# Mutational analysis of a minibinder against a DUF3224 domain-containing protein

The target was a DUF3224 domain-containing protein from Cutaneotrichosporon.

Target sequence: MAKQITTTFDSKAWDMNPAHLGIAFEHDHAITTLTFRGDMDGIGTGSYVVTYLPGHGGKREHFSYSGQILFEGKILGKDGTIIIRENGTSVGDKFHSEWIFDTVSGAGDLQGLAGEGEYDAKPGPTKNNQEIKLTVSFP

Starting binder sequence: MSPLEQRVRELYAELKAILAKYYRKARPVRERFERTGDDVEAFMNLLRIFGDYHDEARPVKRELIELARQFKAEGGEDLLAQFHAELLEYAAAQ

Structure prediction before any mutation:
Amino acid sequence: MAKQITTTFDSKAWDMNPAHLGIAFEHDHAITTLTFRGDMDGIGTGSYVVTYLPGHGGKREHFSYSGQILFEGKILGKDGTIIIRENGTSVGDKFHSEWIFDTVSGAGDLQGLAGEGEYDAKPGPTKNNQEIKLTVSFP
Amino acid sequence: MSPLEQRVRELYAELKAILAKYYRKARPVRERFERTGDDVEAFMNLLRIFGDYHDEARPVKRELIELARQFKAEGGEDLLAQFHAELLEYAAAQ
């Protein structure tokens, strides 16, 4: 049964490192800790590959990323863990992110949880108290 | 030590020096973030710093990788595998 949920989150404690010896891909690896409040209440560990977007004049503030959040906590009061897959872009004055729950990774009361959502933000990456709305369904 | 291996190790030392320079630039950004919690500015500054690393390191990495592959093809050690492991440990300590 699908439900609409709303959560806010912070992304803190960013740890970023450049890719080591790769030539074909000059990626950065970024890790953050997320704190969730609202319909999702818990913590997340985010791990991302960040790619510079050279087609936008080589500007370093223009980037795309792909990664995962390991969520630990409660969703609509149900306690467990689940991986969230995330993809995003930051170009010009737009930041856009898309989330999809990895249903097979769900554990505890989050077993079988499906869901997806997206958000737009002001320029720049994750901000404090960022809101996202998701559509979720429990088996 | 062969002249090829010596050149590869000189390029690796140069790459490490470049990487160390950019980690030094990143340190105050990480420390300010921990103190202030300004996630957006910290992330963007780190992105710019490591973008500059990629630009400066690119020619050194190209020559290093080319010569290290040649050294291995001539029967030498797999220096790229050794350097990769060392860089992972270095990065984890930053």

All structures and binding changes described here were predicted computationally rather than measured.

## 1. Leu47Ser + Leu64Tyr + Leu80Lys

Binder Leu47, in helix 2, lay against target Met16, Tyr52, Arg60 and Phe63, with its backbone hydrogen-bonded to Tyr52. Binder Leu64 (helix 2) and Leu80 (helix 3) only grazed target Leu21. Carrying these mutations, the binder was predicted to attach far less firmly than its parent, the starting design. No reliable pose emerged. Serine probably left a hydrophobic patch uncovered, although the other mutations could also have contributed.

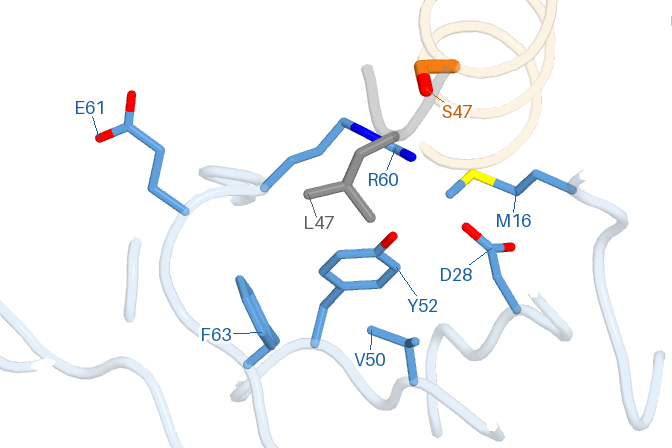
Leu47Ser near target Met16, Tyr52 and Phe63, with the old side chain gray, the new one orange and target residues blue. Dashes in these pictures mark polar contacts in a single prediction; the description keeps to bonds found in a majority of the models.

## 2. Phe50Val

Binder Phe50, in helix 2, rested on target Met16 and Pro18. The mutant was computed to bind much more loosely than the parent. It could not be placed with confidence, plausibly because the short, branched valine could not span the surface covered by the ring.

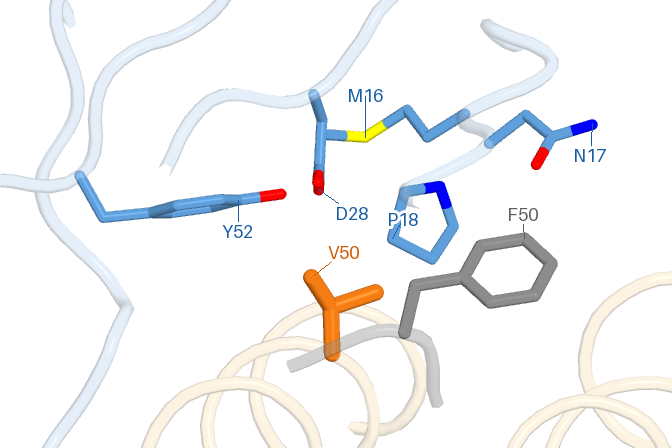
Phe50Val beside target Met16, Asn17 and Pro18.

## 3. Asp39Asn

Binder Asp39, at the start of helix 2, touched target Lys12. In the Asp39Asn mutant, the modelled association was stronger, and this design became the parent. Asn39 contacted target Ser11 instead, while binder Asp52 lost its salt bridge to target Arg60. A neutral side chain may suit this site, but the contacts did not clearly explain the gain.

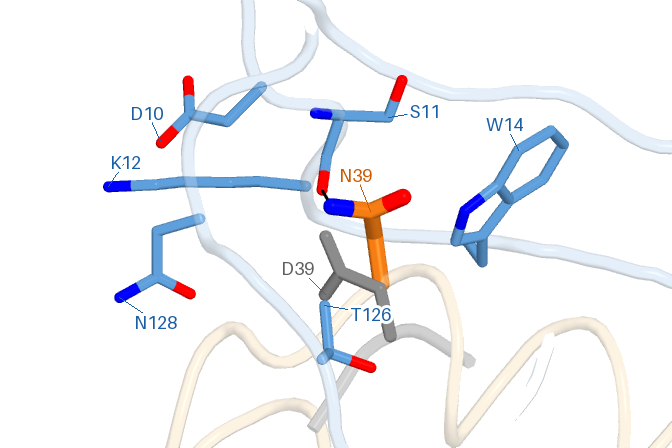
Asp39Asn near target Ser11, Lys12 and Trp14.

## 4. Tyr23Gln + Phe43Val + Asp55Ser

Binder Tyr23, in helix 1, hydrogen-bonded to target Asn17 and touched Pro18. In helix 2, Phe43 nestled among target Trp14, Met16, Val50 and Phe63, and Asp55 lay near the like-charged target Glu26. Versus the parent, the mutant was predicted to be a far weaker binder. Its placement was uncertain. Removing a ring from the hydrophobic cluster may have outweighed any relief of charge repulsion, although the mutations were not tested separately.

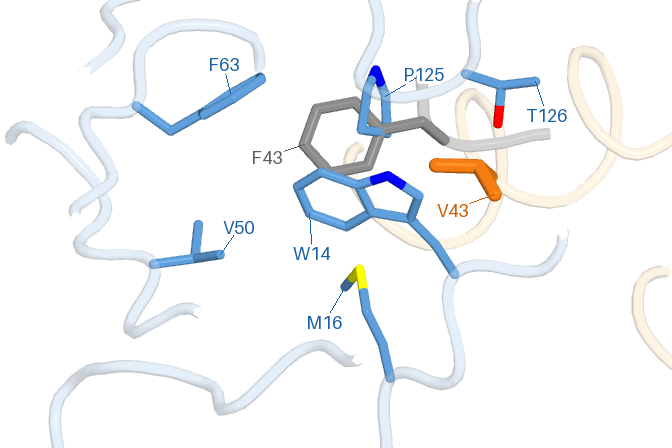
Phe43Val among target Trp14, Met16, Val50 and Phe63.

## 5. Phe43Tyr + Phe83Leu + Leu87Phe

Binder Phe43 occupied the same hydrophobic cluster. In helix 3, Phe83 brushed target Leu21, and Leu87 leaned on target His20 and Leu21. Checked in silico, the combination looked like a large downgrade. No dependable complex was obtained. Burying a tyrosine hydroxyl among nonpolar groups could have been costly, but disturbed packing of helix 3 was also possible.

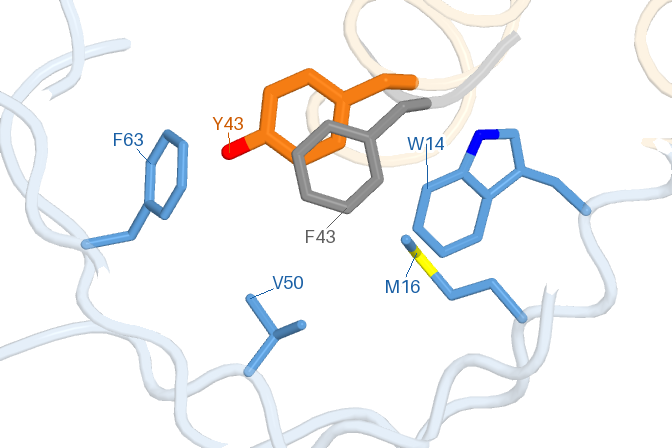
Phe43Tyr laid onto the parent's pose, with target Trp14, Met16, Val50 and Phe63.

## 6. Asn39Tyr

Binder Asn39 sat against target Ser11. Introduced into the parent, Asn39Tyr was a predicted improvement for binding and was carried forward. Tyr39 kept the Ser11 contact and also reached target Trp14. Elsewhere, binder Arg30 gained a hydrogen bond to target Asn17, and binder Asp38 and Glu41 met target Lys127 and Pro123, respectively. Uncharged like asparagine but larger, tyrosine probably extended the aromatic packing around Trp14.

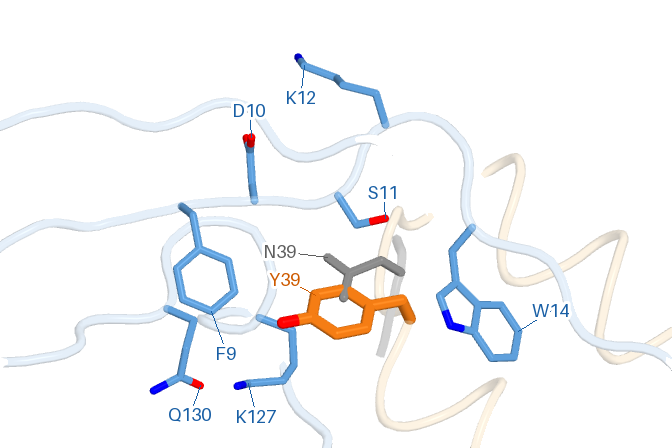
Asn39Tyr near target Ser11, Lys12 and Trp14.

## 7. His84Glu

Binder His84, in helix 3, made only glancing contact with target Leu21. Carrying His84Glu, the binder was expected to attach about as firmly as before, and the parent was retained. Glu84 lay against target His20, but this apparently peripheral contact brought no evident benefit.

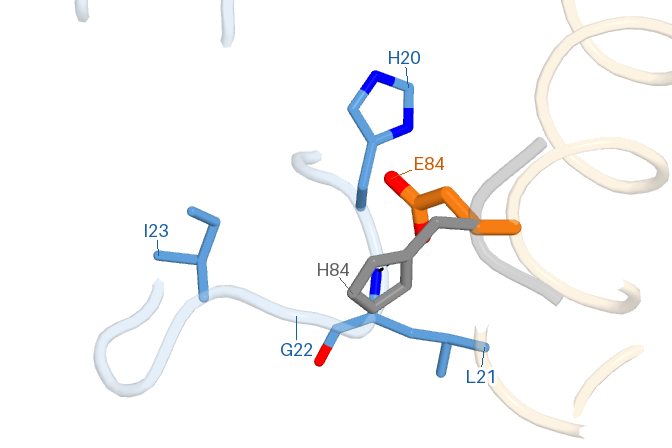
His84Glu near target His20 and Leu21.

## 8. Tyr53Met

Binder Tyr53, in helix 2, covered target Pro18. The computed outcome for Tyr53Met was looser binding than in the parent. Met53 still touched Pro18, while binder Asp38 lost contact with target Lys127. Aromatic rings stack well on proline, and a flexible methionine probably reproduced that interaction only in part.

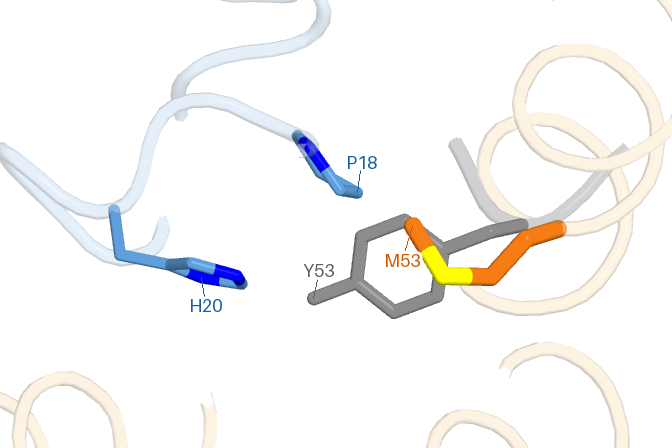
Tyr53Met beside target Pro18 and His20.

## 9. Phe50Leu

Binder Phe50 now spanned target Met16, Asn17 and Pro18. In the Phe50Leu mutant, predicted binding was far weaker than in the parent. No trustworthy pose was found. Because leucine preserves hydrophobicity, the result suggested that this stretch of target strand needed the size or flat face of the ring.

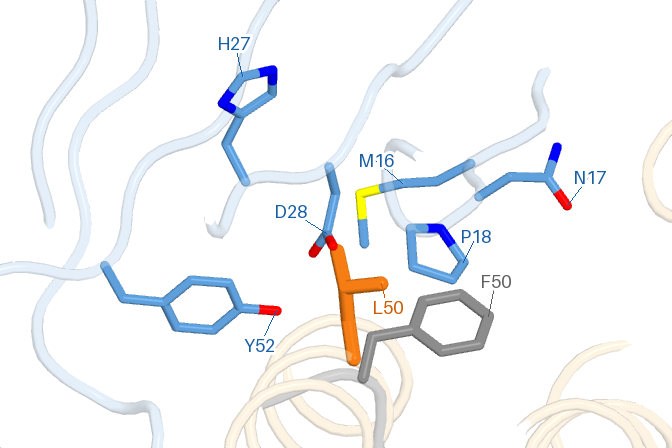
Phe50Leu laid onto the parent's pose, with target Met16, Asn17 and Pro18.

## 10. Gln6Arg + Met44Phe + His84Glu

Binder Gln6, in helix 1, had no persistent target contact. Met44, in helix 2, touched target Phe63, and His84 skimmed target Leu21. Versus the parent, the mutant was predicted to be the stronger binder, and all three mutations were carried forward.

Phe44 kept the contact with target Phe63 and added Lys94, Phe95 and Pro123, while binder Phe43 lost a contact with target Tyr65. Arg6 formed no lasting interaction with the target, and Glu84 remained marginal. Fuller aromatic packing at position 44 was a plausible explanation, since His84Glu alone had appeared neutral, but neither Met44Phe nor Gln6Arg was isolated, so the gain could be assigned only to the combination.

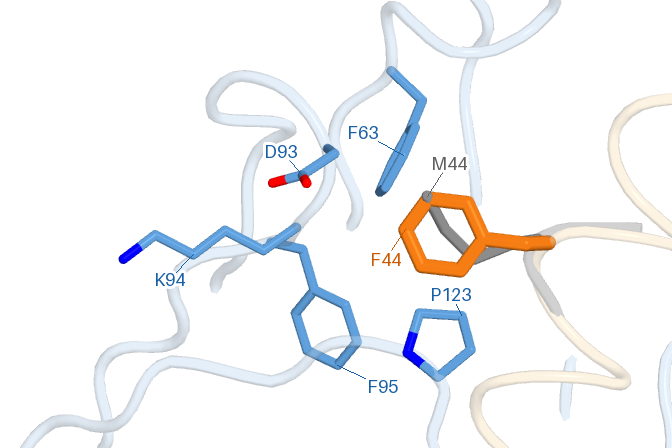
Met44Phe among target Phe63, Lys94, Phe95 and Pro123.

## 11. Phe43Arg + Phe44Arg + Leu47Gln

Binder Phe43, Phe44 and Leu47 together covered a largely nonpolar target surface that included Trp14, Met16, Val50, Tyr52, Phe63 and Phe95. Introduced together, the mutations were a major setback for predicted binding. The binder had no well-defined position. Charged and polar groups would probably have shed water here without finding compensating partners, though their individual effects were unresolved.

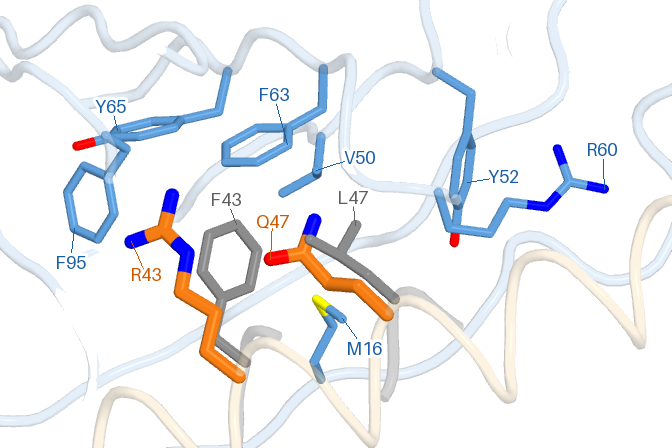
Leu47Gln and Phe43Arg laid onto the parent's pose, with target Met16, Tyr52, Phe63 and Phe95.

## 12. Asp38Tyr + Val40Met + Tyr53His

Binder Asp38, in the loop before helix 2, hydrogen-bonded to the backbone of target Gly124. Val40 fitted against target Phe95, Ala121, Lys122 and Pro123, and Tyr53 against target Pro18. Carrying these mutations, the binder was predicted to hold far less firmly. Its pose could not be established. A lost hydrogen bond, crowding at position 40 and poorer proline stacking were all possible causes.

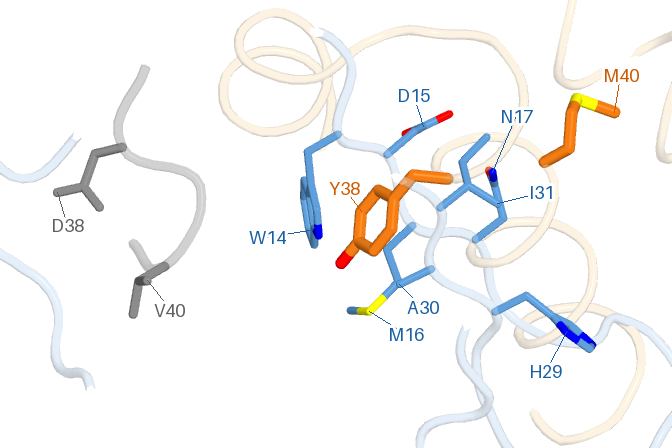
Asp38Tyr and Val40Met laid onto the parent's pose, with target Trp14, Asp15, Met16 and Asn17.

## 13. Ala42Phe

Binder Ala42, in helix 2, abutted target Trp14. The mutant was computed to bind much more loosely than the parent. No convincing arrangement emerged, suggesting that a space suited to a methyl group could not accommodate a phenyl ring.

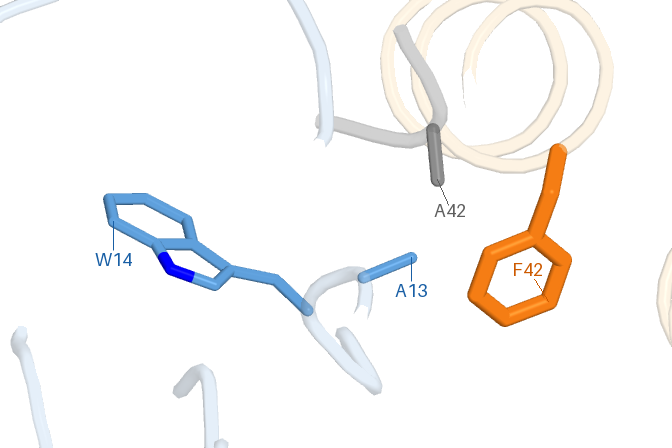
Ala42Phe beside target Ala13 and Trp14.

## 14. Phe50Leu in the later parent

In the parent containing Phe44, binder Phe50 still lay across target Met16, Asn17 and Pro18. In the Phe50Leu mutant, modelled binding was again far weaker. The pose was again unreliable, so the added packing elsewhere on helix 2 apparently did not make this ring dispensable.

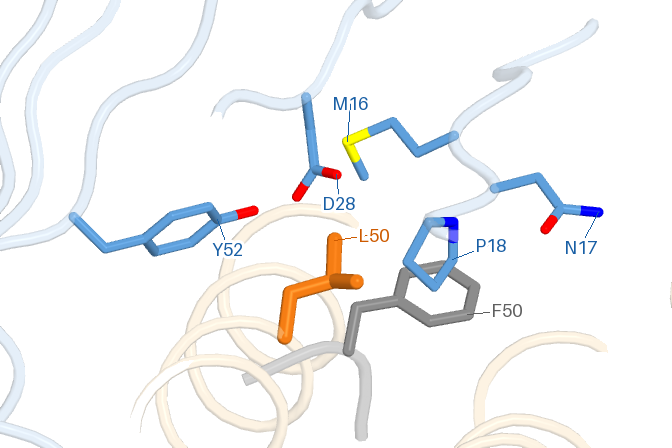
Phe50Leu near target Met16, Pro18 and Tyr52.

## 15. Phe50Met

Binder Phe50, on the same target strand, was replaced with methionine. Versus the parent, this mutant was expected to be a far weaker binder. Met50 reached target Met16 and Pro18 but not Asn17. Binder Arg30 exchanged its hydrogen bonds to target Asn17 and the Met16 backbone for one to the Trp14 backbone, and binder Tyr39 lost contact with Trp14. Binder Leu19 and Tyr23 gained contacts with target Ala19 and Pro18, respectively. Together with the valine and leucine results, this rearrangement suggested that the rigid ring helped seat the surrounding interface.

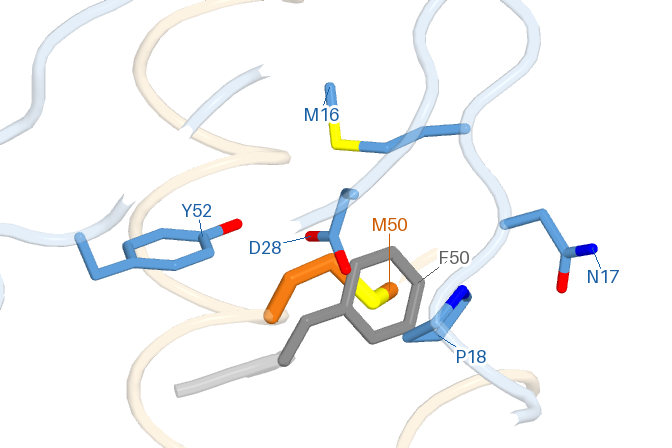
Phe50Met beside target Met16, Asn17 and Pro18.

## 16. Ala42Met

The methyl group of binder Ala42 faced target Trp14. Checked in silico, Ala42Met looked like a severe downgrade. Met42 still touched Trp14, and binder Phe33 gained contact with target Lys12. However, binder Leu46 separated from Trp14, and binder Arg30 lost its salt bridge to target Asp15. As with phenylalanine, the added bulk probably hindered close approach.

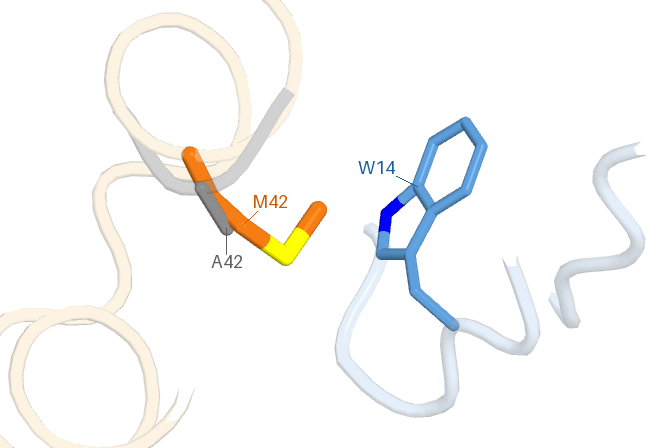
Ala42Met beside target Trp14.

## Final design and interface preferences

The best design was mutant 10, which carried Gln6Arg + Asp39Tyr + Met44Phe + His84Glu relative to the start. It was predicted to bind far better than the starting design, with a confidently modelled interface.

Final binder sequence: MSPLERRVRELYAELKAILAKYYRKARPVRERFERTGDYVEAFFNLLRIFGDYHDEARPVKRELIELARQFKAEGGEDLLAQFEAELLEYAAAQ

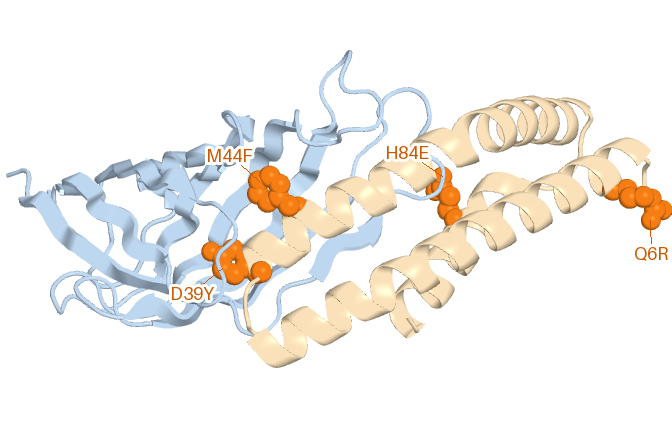
The final complex, with the target pale blue, the binder pale orange and side chains differing from the start as orange spheres.

The predictions favored a hydrophobic face on binder helix 2, with Phe43, Phe44 and Leu47 covering the target surface around Trp14, Met16, Tyr52, Phe63 and Phe95, although the evidence for these positions came from combined mutations. Single mutations supported tyrosine at position 39 and a small alanine at 42, both beside target Trp14, and aromatic rings at 50 and 53 over target Pro18.

Polar contacts bordered this core in the final model, though none was tested alone. Binder Arg30, Asp55 and Arg58 paired with target Asp15, Arg60 and Glu26, respectively, and binder Tyr23 and His54 hydrogen-bonded to target Asn17 and Asp28. The predictions disfavored aliphatic replacements for Phe50, methionine at 53, added bulk at 42 and combinations that placed smaller or more polar side chains at 43 and 47.